# Substitutions in a minibinder against an Actinomycetota endoribonuclease

The target was an endoribonuclease from Actinomycetota.

Target sequence: MSVTLFSPEGTLPNAPYHHVAVSTGTRQVHLAGQVAYMPDGSPIPTELAGQVAQALRNVARGLDGAGATFRDVVRLTFYVTDWHPEKIGQFMAGVQAVAQEIDLPDPMPPASLIGVAALYEPVVLVEIEATAVLEG

Starting binder sequence: GYTEEDIRELAKEALENSDEVAAVELLNPNGDYVSLVFFYNENTGKFTILLFIGYRGGFVYAKEEATAEELEDKLLEFFRKYKKEFPEVL

A model of the two together, with the target as the first chain:
């Protein structure tokens, strides 16, 4: 196993993510930011929860293409437009809706959520970056 | 603040309105907030219940699952537990 996730004593307790990832592998996987692109060409979901779920599926697809899974992820960054704390419910509903499907660790790997003014297109509500590490 | 009857009403609405995310959200003028969120997860066949409380000096995150039959009771149990600890927010 190339990645260990943990939360040292003194870090924020009961977070939906681990605070630390330590990796020992030699091969790094860097994904372009993923949005809720629909592979079949359908319109993307209109709600934040649906976009989070689909963007995470697209992260999973990118990881799979590199021979990785979410178990190899050391870092997740979520960029969300017009962020307010009240949006946490929709955000986490999206995460939970797909978590089992994509085998997302619970708690998640170290994660940041950053509010932004805008993303590539106005319809895009969330973009997700991931970094993973493989043994070699 | 929210009452137990409010929580019962929200549980009833969630059971009747299939696939919507239900939320109870407050933002106090001082920046404290509560988000009690629950939704049906087709993958697990159960409702997921999420709680986020932000207050000066602290943050609470909790997660539970409930069957449709358990939903109201678990939401009330959750509400009572956190209302006792955070009376100004809930």
């Amino acid at each position: 196993m190339s990645v260990t996730l943990f939360s040292p004593e003194g870090t924020l307790p009961n977070a939906p993510y681990h605070h630390v990832a330590v990796s020992t592998g030699t091969r790094q996987v860097h994904l372009a930011g993923q949005v809720a692109y629909m592979p079949d060409g359908s319109p993307i979901p209109t709600e934040l929860a649906g976009q989070v779920a689909q963007a995470l599926r697209n992260v999973a697809r990118g990881l799979d293409g590199a021979g990785a899974t979410f178990r190899d992820v050391v870092r997740l960054t979520f960029y969300v437009t017009d962020w307010h704390p009240e949006k946490i419910g929709q955000f986490m509903a999206g995460v939970q809706a797909v978590a089992q499907e994509i085998d997302l660790p619970d708690p998640m790997p170290p994660a940041s959520l950053i509010g932004v003014a805008a993303l590539y297109e106005p319809v895009v509500l969330v973009e997700i970056e991931a970094t993973a590490v493989l043994e070699g | 603040g929210y009452t137990e009857e409010d929580i019962r009403e929200l549980a009833k609405e969630a059971l009747e309105n299939s696939d919507e995310v239900a939320a109870v959200e407050l933002l106090n003028p001082n920046g404290d907030y509560v988000s009690l969120v629950f939704f049906y997860n087709e993958n697990t066949g159960k409702f997921t219940i999420l709680l986020f409380i932000g207050y000066r000096g602290g943050f609470v995150y909790a997660k539970e699952e409930a069957t449709a039959e358990e939903l109201e009771d678990k939401l009330l149990e959750f509400f009572r537990k956190y209302k006792k600890e955070f009376p100004e927010v809930l």

All structures and effects on binding described here came from computation rather than experiment.

## Y61L+K63H

On strand 4 of the starting binder, the first incumbent, Y61 lay against target loop residues N14, A15 and P16, while K63 hydrogen-bonded to target Q96 and formed a salt bridge with target D106. Y61L+K63H was computed to be unfavorable. No reliable binding pose emerged, and the cost of losing the ring could not be separated from that of losing the charge.

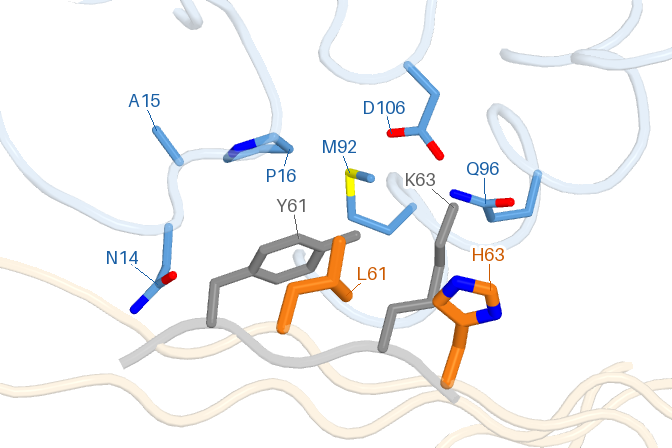
Y61L+K63H is shown with target N14, A15, P16, M92, Q96 and D106, with old side chains gray, new ones orange and target residues blue. Throughout, dashed lines are the polar contacts of just the one model drawn; the text follows the consensus of the predictions, so the two can differ.

## Y33E+L50M

Y33E+L50M replaced a strand 2 tyrosine that touched target P85 and a strand 3 leucine that touched target M92. The pair was computed to be unfavorable, and its placement was uncertain. Either substitution could have disturbed nonpolar contact with the target helix.

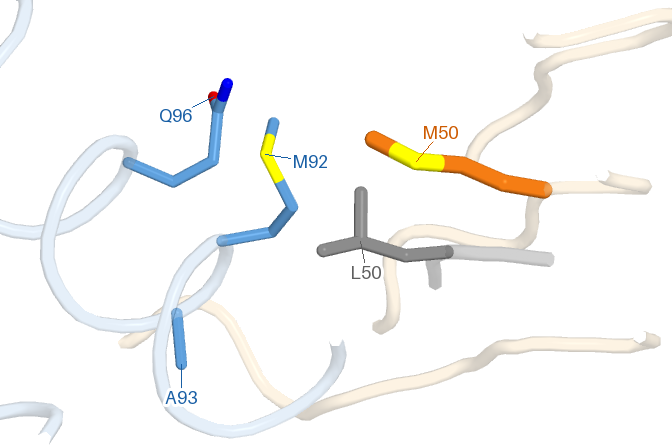
L50M is shown with target M92, A93 and Q96.

## K63Q

K63Q changed only the lysine that linked the binder to target Q96 and D106. This substitution was computed to be unfavorable, with no dependable pose. Glutamine can form hydrogen bonds but has no charge, which suggested that the salt bridge mattered.

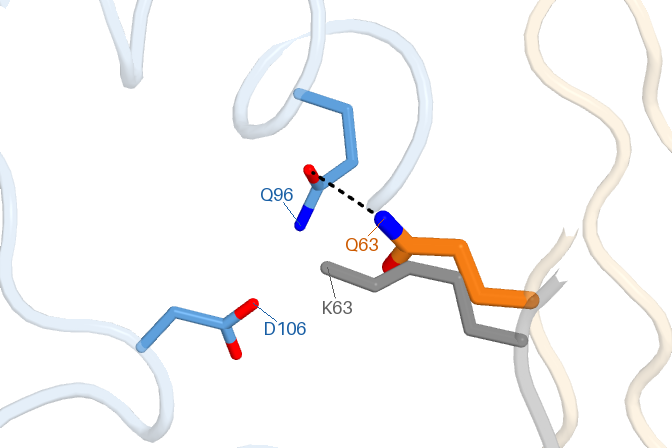
K63Q is shown with target Q96 and D106.

## L50F

L50F put an aromatic ring in place of the leucine resting on target M92. Relative to the incumbent, it was computed to be unfavorable. The new contacts could not be established, but a larger, rigid side chain may have fitted poorly against the helix.

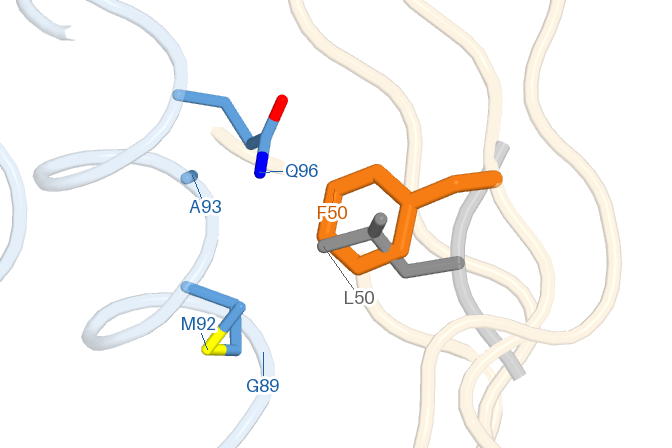
L50F appears beside target G89, M92, A93 and Q96.

## Y61V

The binder tyrosine lying against target N14, A15 and P16 was shortened in Y61V, a change computed to be unfavorable. The complex was not modelled with confidence. Valine suits a strand, but probably lacked the reach and flat surface to cover this target loop.

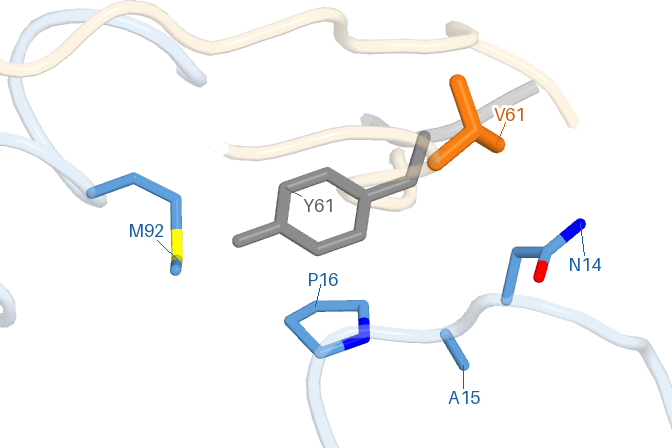
Y61V, laid onto the incumbent's pose, is shown with target N14, A15, P16 and M92.

## L26M+T44I

L26M+T44I altered a strand 1 leucine with no persistent target contact and a loop threonine that grazed target Q100. The variant was computed to be favorable and became the incumbent.

Binder I44 now packed against target Q100, while binder M26 still made no stable contact. Binder F39 gained target A97 and binder T48 gained target Q96, although binder Y61 lost target A15. Isoleucine plausibly covered the glutamine's methylene groups better, but neither substitution was tested alone.

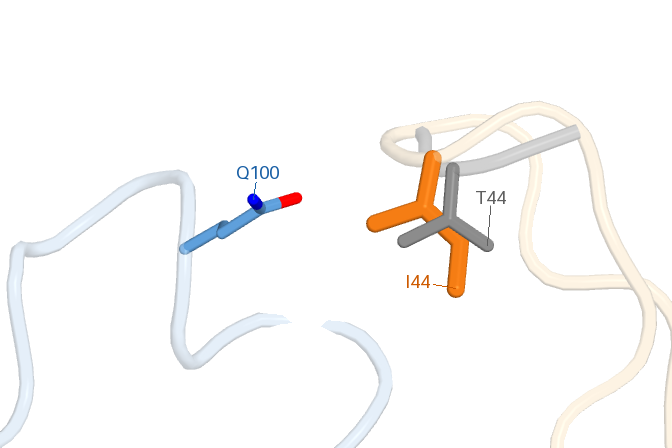
T44I is shown with target Q100.

## Y33T+F52W

Before Y33T+F52W, binder Y33 touched target P85, and binder F52, on strand 3, sat against target I88, G89 and M92. The combination was computed to be strongly unfavorable and gave no trustworthy pose. Threonine may have uncovered the proline, tryptophan may have crowded the helix, or both.

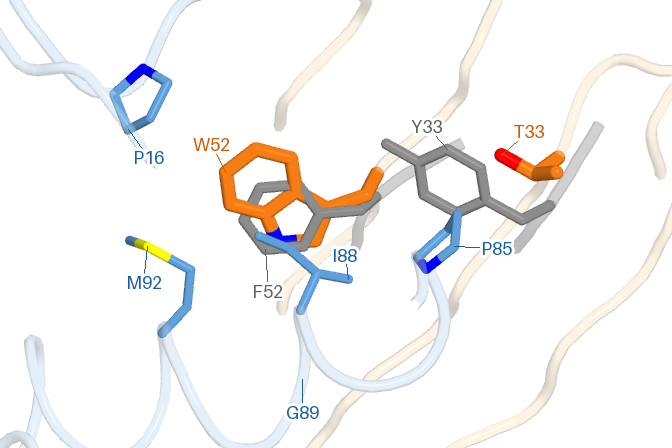
Y33T+F52W appears with target P16, P85, I88, G89 and M92.

## F39M

On binder strand 2, F39 covered target A93, Q96 and A97. Its replacement in F39M was computed to be unfavorable. The binding arrangement was uncertain, but flexible methionine was probably a poorer cover than a flat ring for two small alanines.

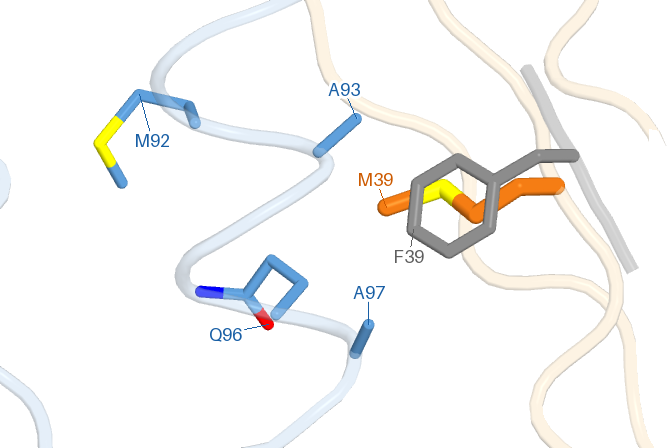
F39M is shown with target M92, A93, Q96 and A97.

## N41I

N41I removed a strand 2 amide that hydrogen-bonded to the backbone of target Q96. The variant was computed to be unfavorable and could not be placed reliably. An isoleucine side chain cannot form that bond, which offered a likely explanation.

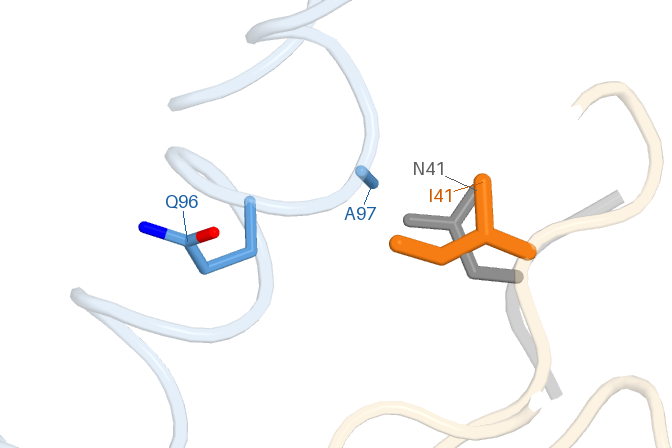
N41I appears beside target Q96 and A97.

## S35F

Binder S35, on strand 2, only brushed target E86, I88 and G89. Enlarging it through S35F was computed to be unfavorable. No convincing pose resulted, possibly because the gap between sheet and helix was too narrow for a ring.

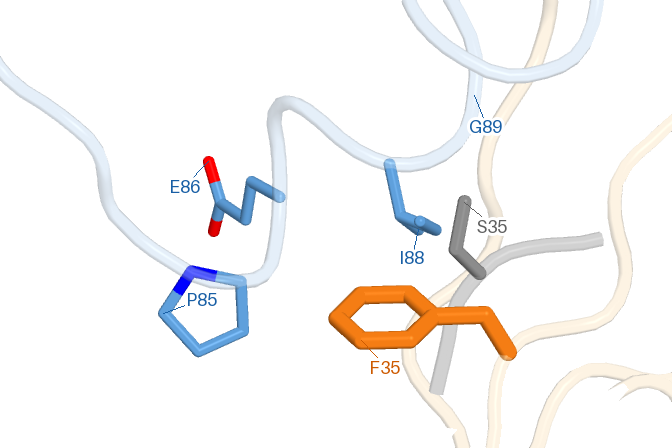
S35F is shown with target P85, E86, I88 and G89.

## F38A

F38A truncated a strand 2 phenylalanine that had no consistent contact with the target. Computed to be strongly favorable, it joined L26M+T44I in the incumbent.

The alanine made no steady contact either. Elsewhere, binder L27 gained target P85 and E86, binder Y33 gained target E86, and binder T48 lost target Q96. Neighboring side chains on a strand point in opposite directions, so removing bulk behind the binding face may have let the sheet settle against the start of the target helix.

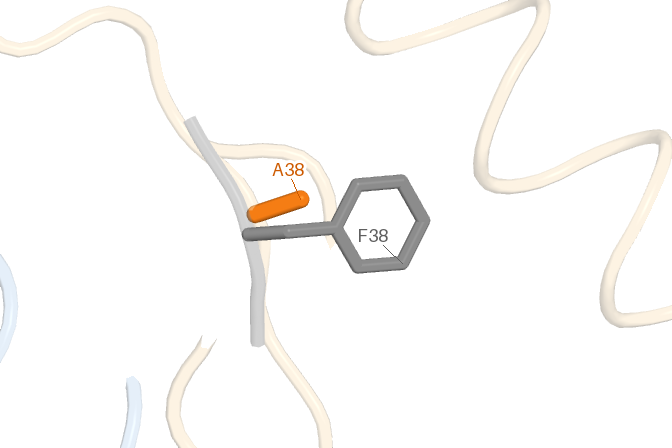
F38A is shown with no target residue close enough to be drawn.

## E25N

E25N shortened and neutralized the strand 1 glutamate that lay against target E86. The effect was computed to be strongly unfavorable. Asparagine kept that contact and binder Y61 gained target M92, but the contacts that binder L27 and Y33 had just acquired disappeared. Removing a like charge might have been expected to help; the longer side chain perhaps mattered more by supporting nearby packing.

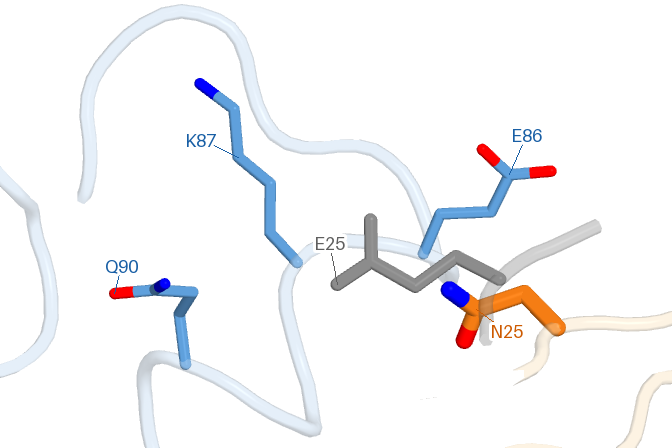
E25N appears with target E86, K87 and Q90.

## V37F

Binder V37, on strand 2, rested on target G89. V37F was computed to be strongly unfavorable. The ring touched target I88 as well as G89, but binder V21 lost target A93, and binder L27 lost target P85 and E86. Glycine allows a close approach, and added bulk probably propped the surfaces apart.

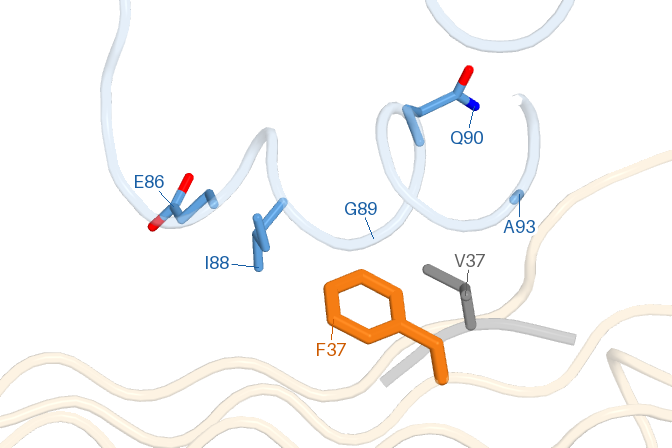
V37F is shown with target E86, I88, G89, Q90 and A93.

## T48Q

T48Q lengthened a strand 3 residue that had no stable target contact in the incumbent. It was computed to be favorable and was carried forward.

The glutamine only grazed target Q96, while binder N43 gained a hydrogen bond to target E101. Target Q96 lost its packing with binder F39 and its hydrogen bond with binder K63. The benefit may have come from rearranged polar contacts, although no single one clearly explained it.

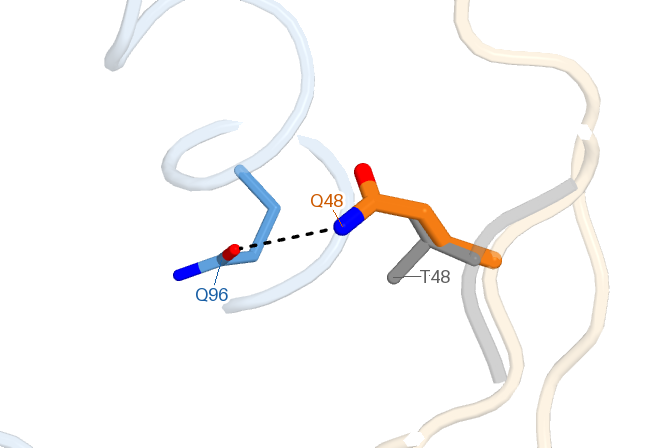
T48Q appears beside target Q96.

## S35E

By this stage, binder S35 hydrogen-bonded to the backbone of target E86 and G89 and also packed against that glutamate. S35E was computed to be strongly unfavorable. Of these contacts, only the bond to target G89 survived, although binder V21, Y61 and K63 gained contacts with target Q90, M92 and Q96, respectively. A long, acidic side chain probably suited neither the narrow space nor the neighboring negative charge.

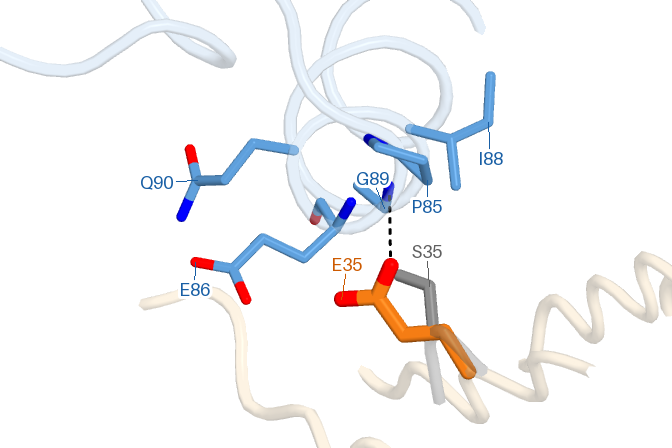
S35E is shown with target P85, E86, I88, G89 and Q90.

## S35P

S35P replaced the same serine, bonded to the backbone of target E86 and G89, with proline. This variant was computed to be strongly unfavorable. Proline made no lasting target contact, and binder E25 lost target E86. On strand 4, binder F59 gained a backbone-to-backbone hydrogen bond with target P13, and binder Y61 engaged target M92 and Q96. These gains apparently did not offset the missing hydroxyl and possible distortion of the strand.

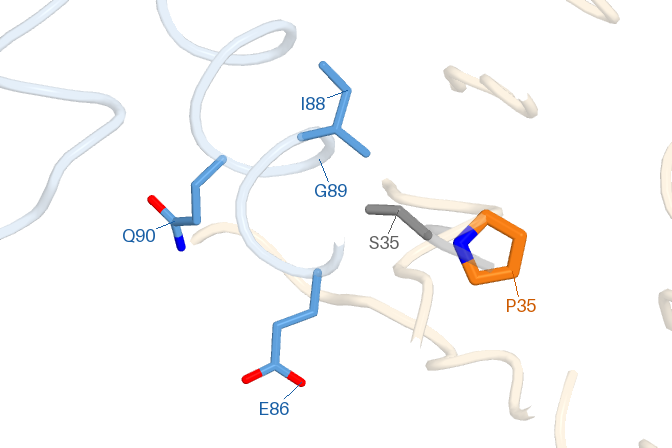
S35P appears with target E86, I88, G89 and Q90.

## V24L+F78I

V24L+F78I changed residues on binder strand 1 and helix 2, neither in steady contact with the target. Together the substitutions were computed to be favorable, and both entered the incumbent. Neither new side chain engaged the target, and binder L50 lost a contact with target A93. The contacts did not explain the result, though better packing within the binder was possible.

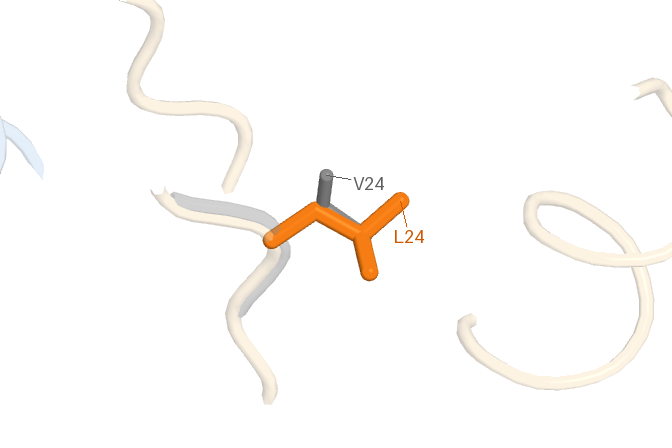
V24L is shown with no target residue near enough to be drawn.

## L27H+V37H

L27H+V37H introduced histidines where binder L27, on strand 1, touched target P85 and E86 and binder V37 touched target G89. The double substitution was computed to be strongly unfavorable. The histidines retained target E86 and G89 but not P85, and binder S35 lost its bond and packing with target E86, although binder K63 regained target Q96. One or both polar rings probably disrupted this closely fitted patch.

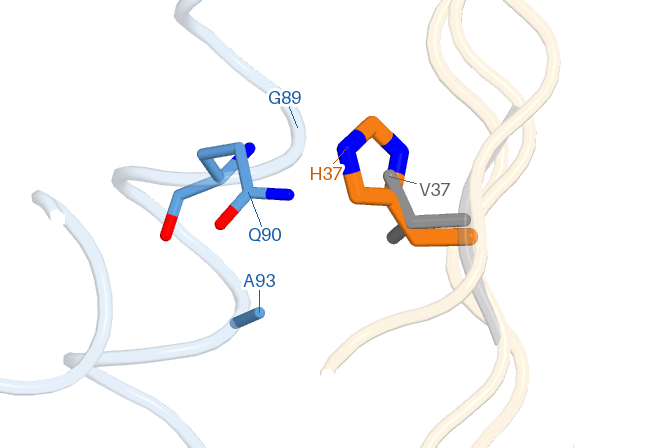
V37H appears with target G89, Q90 and A93.

## Y33L

Y33L exchanged the ring lying on target P85 and E86 for a branched aliphatic side chain. Against the incumbent, it was computed to be strongly unfavorable. Leucine kept both contacts, but binder S35 lost its bond and packing with target E86, and binder Q48 lost a hydrogen bond it had by then formed to target Q96. Binder L50, F59 and Y61 gained target A93, A15 and Q96, respectively, suggesting that the binder shifted without the tyrosine.

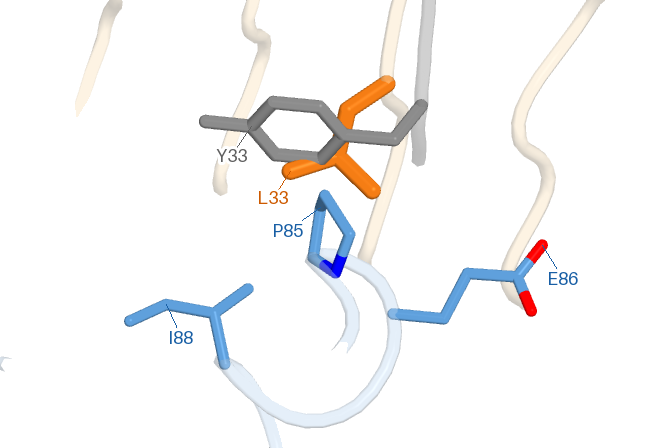
Y33L is shown with target P85, E86 and I88.

## L26M+T44I+F38A+T48Q+V24L+F78I

The best design carried these six substitutions. Compared with the start, it was computed to be strongly favorable, and its interface was predicted with confidence.

Final binder sequence: GYTEEDIRELAKEALENSDEVAALEMLNPNGDYVSLVAFYNENIGKFQILLFIGYRGGFVYAKEEATAEELEDKLLEIFRKYKKEFPEVL

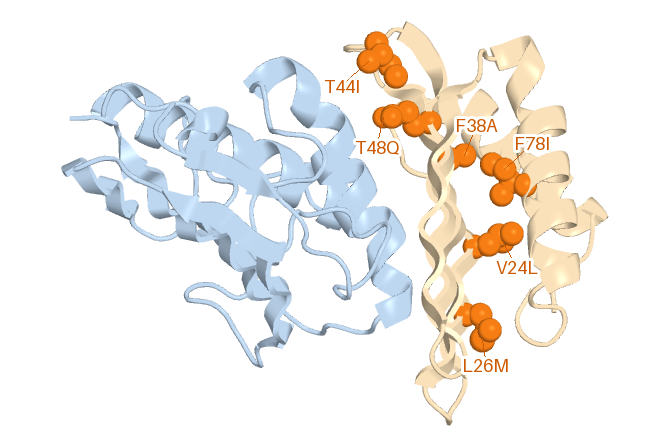
The whole final complex is shown with the target pale blue, the binder pale orange and side chains that differ from the start as orange spheres.

The predictions favored a sheet fitted closely against the target's helical stretch from P85 to E101. Around target P85 and E86, they favored binder E25 over asparagine and Y33 over leucine, alongside a nonpolar L27. Opposite target G89, the binder did best with compact residues, a hydrogen-bonding S35 and an aliphatic V37. Binder F52, L50 and F39 supplied hydrophobic cover from target I88 to Q96, with leucine preferred to a ring at 50 and a ring preferred to methionine at 39.

Farther along, the favored contacts were largely polar: the amides of binder N41, N43 and Q48 bonded to target Q96, A97 and E101, and a positive binder K63 paired with target D106. Aromatic binder F59 and Y61 covered the target loop around P16.

The predictions disfavored bulk at binder positions 35 and 37, proline at 35, and loss of the amide at 41, the charge at 63 or the rings at 33 and 61. They also rewarded changes away from the contact face, most clearly alanine at binder position 38.